Side-chain changes in a nanobody modelled against a Micrococcales UGSC family (seleno)protein

Target, a UGSC family (seleno)protein from Micrococcales, possibly a single domain: MTAGILDPTISRSSTITTSDTRGTTIGTGTAPTGSPRVPELAGLRVGLLENTKRHAAEVLDAVGAALVEQQAEQPAGRRPIELVRLTKQNFAMPLEGELVERVVRDCDVVVIGVGDCGSCSAAAVADGIALEARGLPVAVVCTEAFDVTSRAMARLKGQSGFPYLLMPHPIANLTPDGIAERGRDLAARIGAHLTGAAA

Starting binder, a nanobody of 113 residues: QVQLQESGGGLVQPGGSLRLSCAASGTTIRRNRMGWYRQAPGKERELVASIMAEGYTYYAESVEGRFTISRDNVKNTLYLQMNSLKPEDTAMYYCRDLTTDSWGQGTQVTVSS

Predicted starting complex, target first:
């Protein structure tokens, strides 16, 4: 038996397939990493972490509104979803330590977006990986045009299978109706992703 | 400074039971995301069970139905009740506070005849 020594304080890379979010392991290059999903969003604080890109806050607000609306279709007596709005200071840089701790403290799950450029899509993925390592289920939203940079960052962080969501590009030119439509479309996929359910 | 101290490991026969404890200081675990991890010889560390801020629990498939995670907010202590133990449950078990990103030093569980 050749024993590798795993330092409990060091997160090791692993690979997540599109359907493999159930167990989290620490290791080299093969196992999923995300945190366990929640069974439902009812009663949870849902972070909306926008990155200051044009319309990013509005898209995430539309997602939040749609998630709240979806909960209204549930039996009475469920506790309400609480939306927690957060803004990055710099879309091209990783979350700063103070903001990371704020997110981890104040949110039960987080939606990060929108990665609609090379640096911001890479940063969004890196932020998602960092927050997932703190036990926070995260949905990272990037646009289709930046799938390559998003995958590249996941690979650089040793999590080539890190699941992020893609929405149509661009978002900067969306009308209010277009934003609302994107929010509704995303909310079902985000809800399924955070809960491990089929949309 | 957050400190996590595991206890309750030991040697037990197959089919036996153990209860692991993780006493926390320097933080209040009531709403923290807490987890038990294990590492068997020659294998990678894996999440065994976790409890989320709202009390939702998760179990790895290999232990579901046999293990129960819980916490006592008065004693500020996380527990793992392990029943119907099997030789493949032999591992070093670690407590982790994912909210503060803190780990315990681990407690050994050995299931052997």
């Amino acid at each position: 038996m050749t024993a590798g020594i795993l330092d409990p304080t060091i997160s090791r890379s692993s690979t997540i397939t599109t359907s493999d979010t159930r167990g989290t392991t620490i290791g080299t290059g093969t196992a999923p990493t995300g945190s366990p999903r929640v069974p439902e969003l009812a009663g949870l604080r849902v972070g909306l972490l926008e990155n200051t890109k044009r319309h990013a806050a509005e898209v995430l607000d539309a997602v939040g509104a749609a998630l709240v609306e979806q909960q209204a279709e549930q039996p009475a007596g469920r506790r309400p979803i609480e939306l927690v709005r957060l803004t990055k200071q710099n879309f091209a840089m990783p979350l700063e330590g103070e903001l990371v701790e704020r997110v981890v403290r104040d949110c039960d799950v987080v939606v990060i977006g929108v990665g609609d450029c090379g640096s911001c899509s890479a940063a969004a993925v890196a932020d998602g990986i960092a927050l997932e390592a703190r036990g926070l289920p995260v949905a990272v939203v990037c646009t289709e045009a930046f799938d390559v940079t998003s995958r590249a960052m996941a690979r650089l962080k040793g999590q080539s299978g890190f699941p992020y969501l893609l929405m149509p590009h661009p978002i900067a030119n969306l009308t209010p109706d277009g934003i609302a439509e994107r929010g509704r479309d995303l909310a079902a996929r985000i809800g399924a992703h955070l809960t491990g359910a089929a949309a | 400074q957050v400190q996590l101290q595991e206890s309750g490991g030991g040697l037990v026969q197959p089919g036996g039971s153990l209860r692991l404890s993780c006493a926390a200081s320097g933080t209040t675990i009531r709403r923290n995301r807490m987890g038990w991890y294990r590492q068997a010889p020659g294998k990678e560390r894996e999440l065994v069970a976790s409890i989320m801020a709202e009390g939702y629990t998760y179990y790895a498939e290999s232990v579901e139905g046999r293990f129960t995670i819980s916490r006592d907010n008065v004693k500020n202590t996380l527990y793992l009740q392990m029943n119907s133990l099997k030789p493949e449950d032999t591992a070093m078990y670690y407590c982790r506070d994912l909210t503060t990103d803190s780990w315990g030093q681990g407690t050994q569980v050995t299931v052997s005849s």

The site lay mainly on target loops, including Pro36 to Gly43 and Gly135 to Pro137, together with Leu44, Asp108 and the helical residues Val104, Ala133 and Arg134. The binder's CDR2 faced the Pro36 to Leu44 stretch, while CDR3 and Arg33 of CDR1 met the region around target Arg134. Numbering is sequential along each chain and follows no antibody scheme. All structures were computed, so every effect on binding is a prediction rather than a measurement.

Variant 1. Thr99Val changed a CDR3 residue that lay against target Val104 and hydrogen-bonded through its backbone to Arg134. The predicted result was an improvement in binding, and this variant became the current lead. Val99 kept the backbone bond but left Val104. The binder shifted, bringing its Glu54 against target Gly43 and letting its Tyr56 bond to the Ala42 backbone. The benefit may have come from this repositioning, since the valine's own contacts did not explain it.

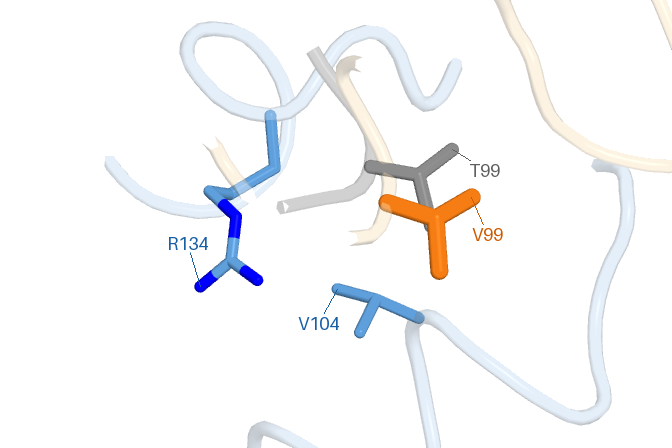
Thr99Val beside target Val104 and Arg134, with the old side chain gray, the new one orange and target residues blue. Dashes in these pictures mark polar contacts in a single prediction; the text goes by what most predictions agree on, which may be fewer bonds.

Variant 2. Arg33Tyr was combined with Tyr56Asp and Tyr58Lys in CDR2. Arg33 had bonded to the target backbone at Val104, Arg134 and Gly135. Tyr56 had covered target Pro39, Glu40 and Leu44 and bonded to Glu40, Ala42 and Arg79, while Tyr58 had rested on Pro36. The bottom line was much poorer predicted binding, with no reliable placement of the binder. Lost arginine bonds, lost aromatic surface or an acid near target Glu40 could each have contributed.

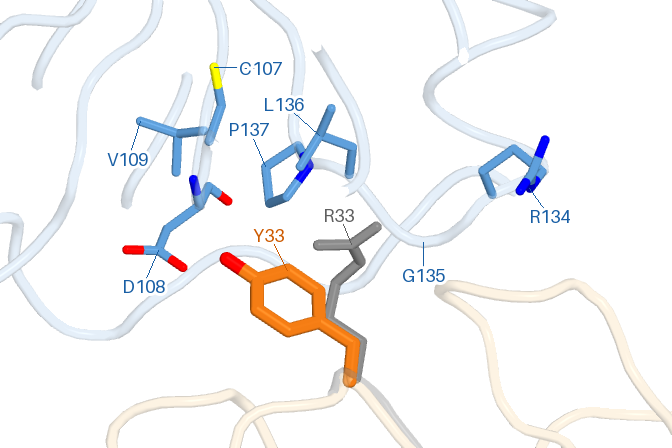
Arg33Tyr with target Asp108, Arg134, Gly135 and Leu136.

Variant 3. Leu98Met and Val99Ile altered CDR3 neighbours whose backbones bonded to target Arg134, which the leucine also leaned against. Due to these changes, the modelled interaction was severely undermined. No dependable complex emerged. Both replacements were hydrophobic, so shape may have mattered more than polarity.

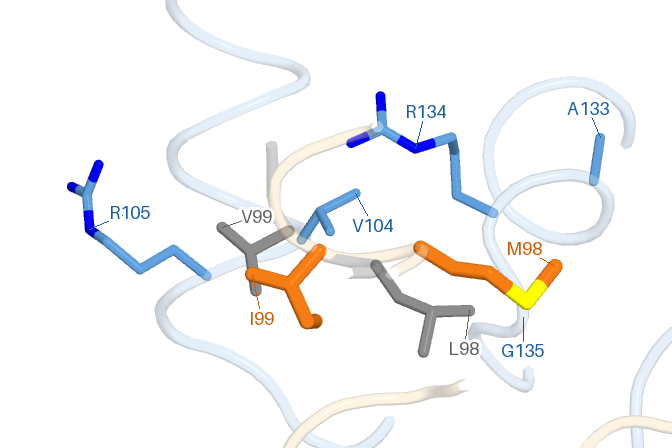
Leu98Met and Val99Ile near target Val104, Arg105 and Arg134.

Variant 4. Arg96Pro, Leu98Lys and Val99Gly replaced the CDR3 residues that bonded to the target's Ala133 backbone and to Arg134. After these changes, the expected affinity was far lower, and the binder's position was uncertain. Proline and glycine may have disturbed the loop's shape, and lysine would have brought positive charge toward target Arg134.

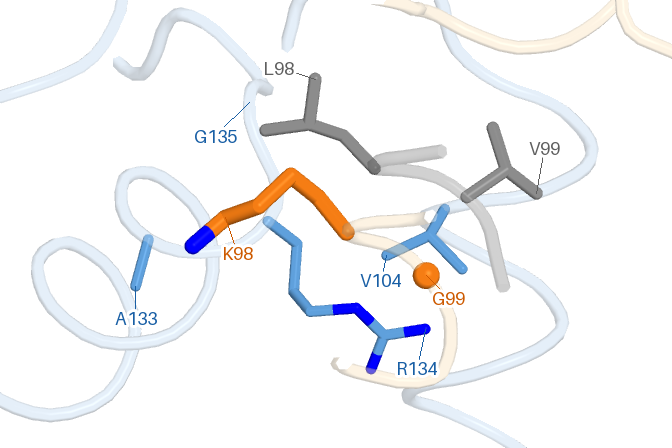
Leu98Lys and Val99Gly near target Val104, Ala133 and Arg134.

Variant 5. Tyr56His and Tyr58Ile replaced the tyrosines lying over target Pro39, Glu40 and Leu44, and over Pro36, respectively. With both introduced, predicted affinity held roughly steady, and the lead was retained. His56 only grazed target Leu44 and Arg79, whereas Ile58 maintained the Pro36 contact. In the shifted complex, binder Glu54 lost its salt bridge to Arg79, but binder Arg33 reached the Asp108 backbone and Val99 met Val104, perhaps offsetting the losses.

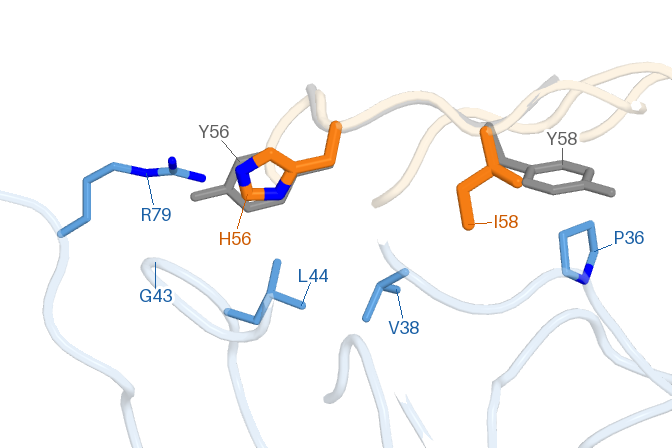
Tyr56His and Tyr58Ile with target Pro36, Leu44 and Arg79.

Variant 6. Ala53Ser changed a CDR2 residue that skimmed target Asp108, and Leu98Ile changed the one lying along Arg134. Introducing the pair sharply lowered predicted affinity and left the binding mode unresolved. Isoleucine branches close to the backbone and might have hindered the bond to target Arg134, although neither change was tested alone.

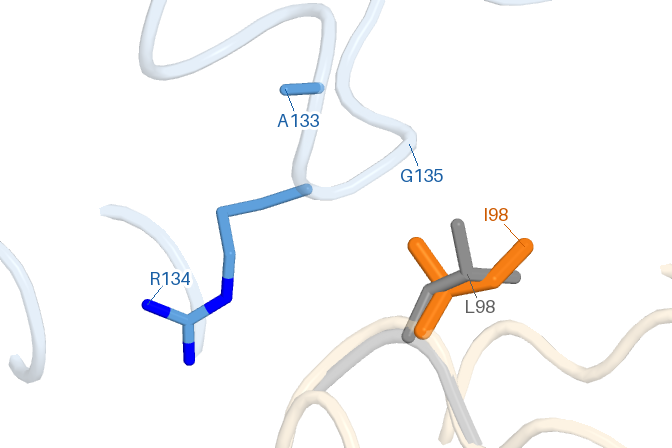
Leu98Ile beside target Ala133, Arg134 and Gly135.

Variant 7. Arg33Ser shortened the side chain that bonded to the target backbone around Gly135, and Asp101Leu removed a CDR3 acid resting against target Arg134. The predicted result was a large loss of binding, without a trustworthy structure. Serine probably could not span the same distance, and leucine offered no charge to complement the target arginine.

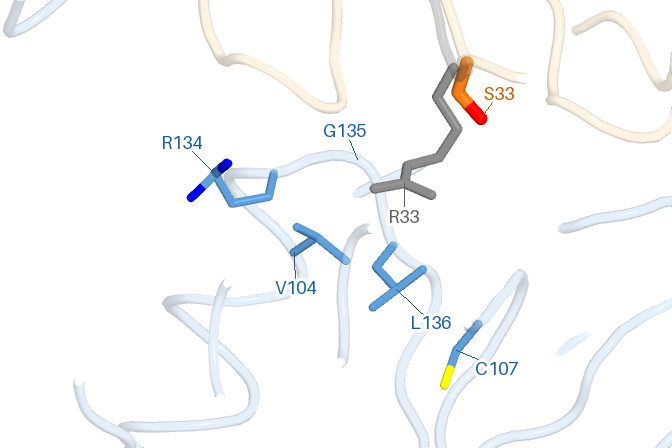
Arg33Ser with target Val104, Arg134, Gly135 and Leu136.

Variant 8. Tyr56Phe removed only the hydroxyl from a residue that hydrogen-bonded to target Glu40, Arg79 and the Ala42 backbone. The bottom line was poorer predicted binding, and the binder could not be placed with confidence. Those polar contacts probably mattered in this lead, although variant 5 had given them up without net cost while gaining contacts elsewhere.

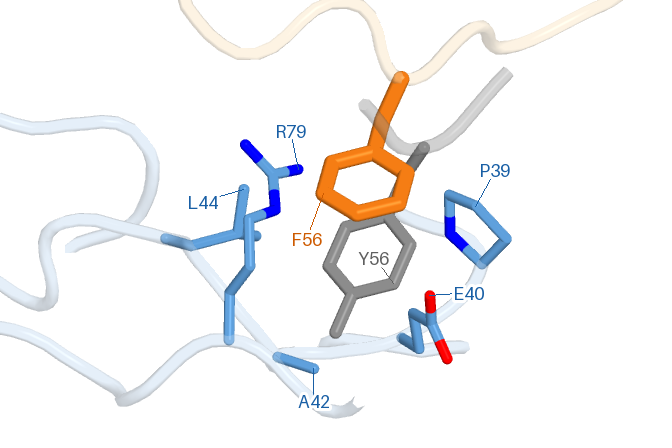
Tyr56Phe among target Pro39, Glu40, Ala42 and Arg79.

Variant 9. Ala53Gly and Leu98Gly removed the side chains that brushed target Asp108 and lay on Arg134, respectively. Due to the pair, the computed interaction was greatly weakened, and no clear arrangement was found. Lost packing and more flexible loops were both plausible causes.

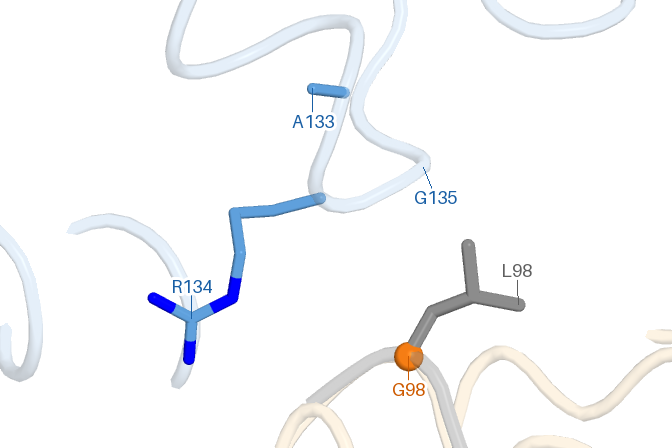
Leu98Gly beside target Ala133, Arg134 and Gly135.

Variant 10. Glu54His replaced a CDR2 acid that touched target Gly43 and Leu44 and formed a salt bridge with Arg79. Leu98Tyr replaced the leucine against target Arg134. After these changes, predicted affinity was higher, and both passed into the new lead. His54 lay against target Leu44 and Asp108, while Tyr98 kept the Arg134 contacts and extended onto Gly135. As the binder moved, its Tyr56 lost the bonds to Ala42 and Arg79. A broader ring at 98 or removal of an acid near target Asp108 could have helped.

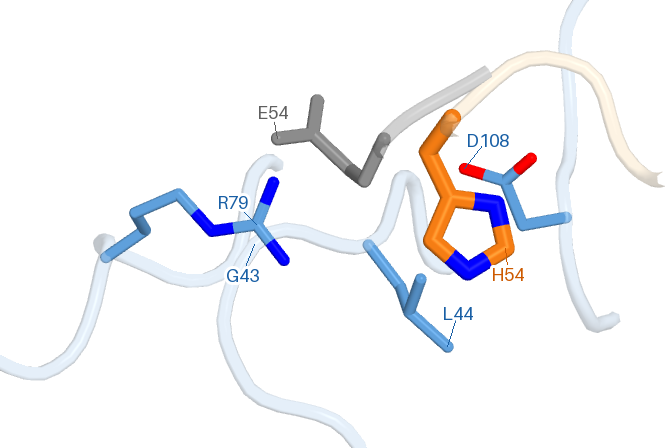
Glu54His with target Gly43, Leu44, Arg79 and Asp108.

Variant 11. Gly55Arg added a side chain at a CDR2 position with no consistent target contact. It was paired with Tyr56Phe, where the tyrosine now touched target Pro39 and Leu44 and bonded to Glu40. With both introduced, predicted affinity rose, and the variant became the current lead. Arg55 formed a salt bridge with target Glu40 and bonded to the Ala42 backbone, despite the nearby like charge of Arg79. Phe56 spread over target Val38, Pro39, Glu40 and Leu44. The contrast with variant 8 suggested that arginine had taken over the hydroxyl's polar role, though the lead had also changed in between.

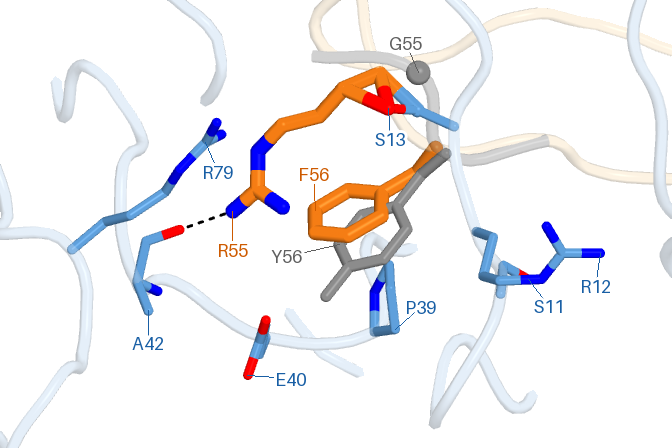
Gly55Arg and Tyr56Phe with target Pro39, Glu40, Ala42 and Arg79.

Variant 12. Arg33Asp reversed the charge of the residue bonding to the target backbone at Val104, Cys107, Arg134 and Gly135. Ile51Gln changed a CDR2 residue without a persistent target contact. Introducing them greatly lowered predicted affinity, and no credible complex resulted. Aspartate cannot donate hydrogen bonds to backbone carbonyls as arginine does, and glutamine might have unsettled the binder's own packing.

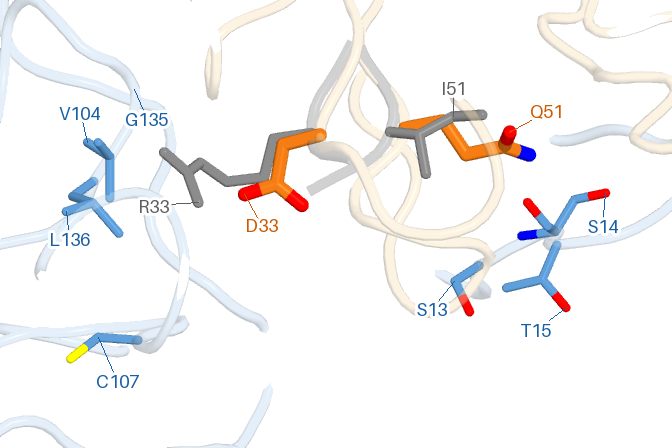
Arg33Asp and Ile51Gln with target Val104, Cys107, Gly135 and Leu136.

Variant 13. Tyr58Lys, on its own, replaced the ring resting on target Pro36. The predicted result was a large loss of binding. Lys58 touched target Thr18 instead, and the binder's framework Leu47 also left Pro36 as the complex shifted. Since isoleucine had been tolerated at 58 in variant 5, the proline appeared to favor a nonpolar partner, aromatic or otherwise.

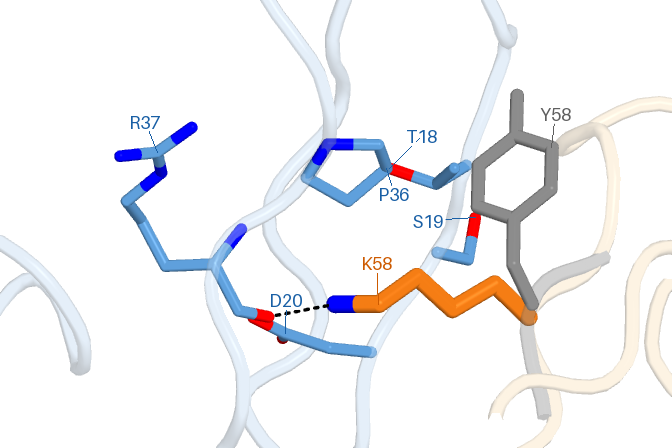
Tyr58Lys near target Thr18, Pro36 and Arg37.

Variant 14. Met52Ile and Ala53Ser changed CDR2 residues touching target Pro36 and Asp108, respectively, and Thr100Tyr changed a CDR3 residue at the fringe of Arg134. The bottom line was improved predicted binding, and all three were carried forward. Tyr100 reached target Glu101, Ser53 stayed against Asp108, and Ile52 made only glancing contacts. After a shift, binder His54 and Arg55 both engaged target Gly43. The added contacts may have helped, but no single change could be credited. Serine's acceptance here pointed tentatively to Leu98Ile as the problem in variant 6.

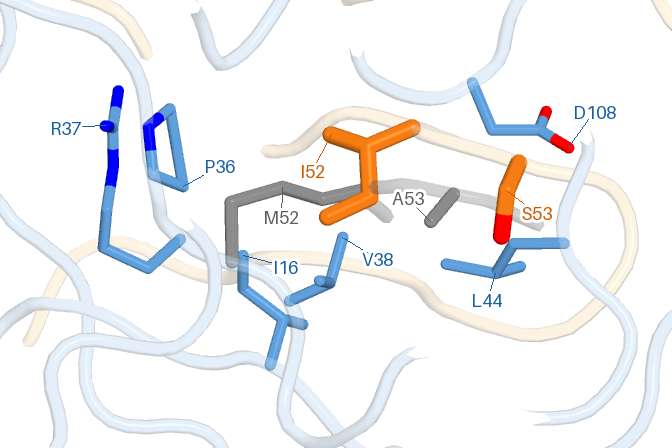
Met52Ile and Ala53Ser with target Pro36, Val38 and Asp108.

Variant 15. Tyr98Arg and Tyr100Phe replaced the tyrosines against target Arg134 and Gly135, and against Glu101, respectively. Due to these changes, the predicted interaction was strongly undermined. Arg98 kept the earlier contacts and bonded to the target's Ala133 backbone, while binder Arg96 lost that bond. Phe100 and binder Val99 both left target Glu101. Crowding of positive charge around target Arg134, or loss of the hydroxyl at 100, could have been responsible.

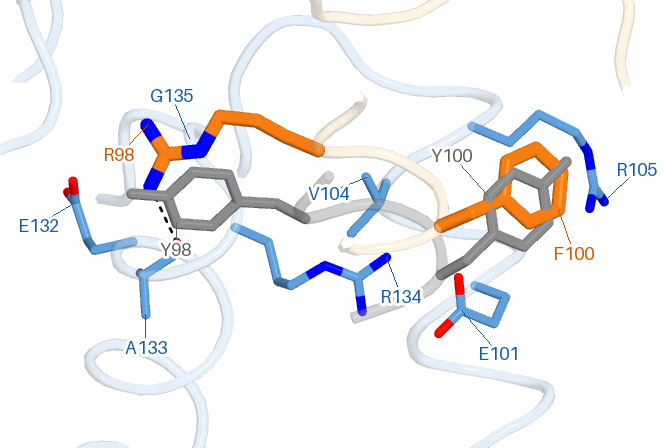
Tyr98Arg and Tyr100Phe with target Glu101, Ala133, Arg134 and Gly135.

Variant 16. Arg33Met, Tyr58Gln and Tyr100Arg were made together. Arg33 had bonded to the target backbone at Asp108 and Gly135. Tyr58 had touched target Gly23, Thr24 and Pro36, and Tyr100 had touched Glu101. After these changes, expected affinity was far lower, and the binder's orientation remained undetermined. Methionine's inability to make the arginine's bonds and a polar residue over Pro36 were both possible causes.

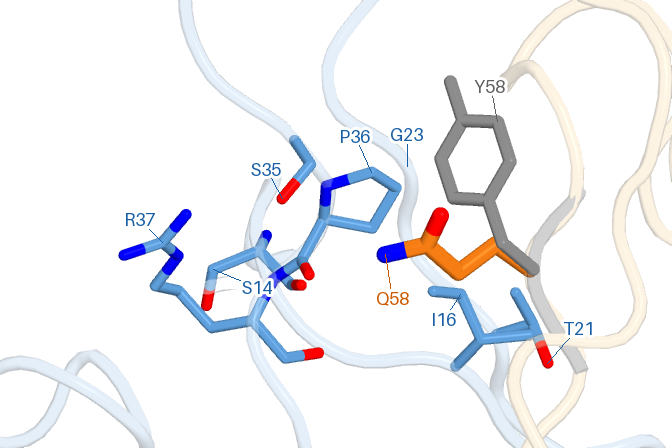
Tyr58Gln near target Gly23, Ser35, Pro36 and Arg37.

The best design overall was variant 14, which had a confidently modelled interface and was predicted to bind far better than the start. It carried Met52Ile, Ala53Ser, Glu54His, Gly55Arg, Tyr56Phe, Leu98Tyr, Thr99Val and Thr100Tyr.

Final sequence: QVQLQESGGGLVQPGGSLRLSCAASGTTIRRNRMGWYRQAPGKERELVASIISHRFTYYAESVEGRFTISRDNVKNTLYLQMNSLKPEDTAMYYCRDYVYDSWGQGTQVTVSS

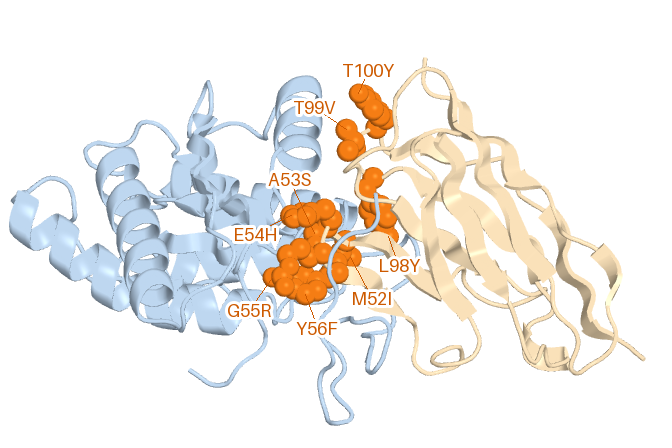
The whole final complex, with the target pale blue, the binder pale orange and side chains that differ from the start as orange spheres.

On this target, the predictions favored a long hydrogen-bond donor at binder position 33, directed at exposed backbone near Asp108 and Gly135. Every variant lacking Arg33 fared much worse, though each carried other changes. In CDR2, they favored Arg55 facing target Glu40, Phe56 over Val38, Pro39 and Leu44, and a largely nonpolar side chain at 58 which, with binder Leu47, covered Pro36. In CDR3, they favored backbone bonds from Tyr98 and Val99 to target Arg134, flanked by binder Arg96 bonding to Ala133 and binder Asp101 forming a salt bridge with Arg134. Tyr100 extended this patch to target Glu101.

The predictions most directly disfavored lysine at 58 and removal of the hydroxyl at 56 without a substitute polar contact. Glycine, methionine, isoleucine and positively charged residues at 98 also appeared best avoided, although that evidence came only from combined changes.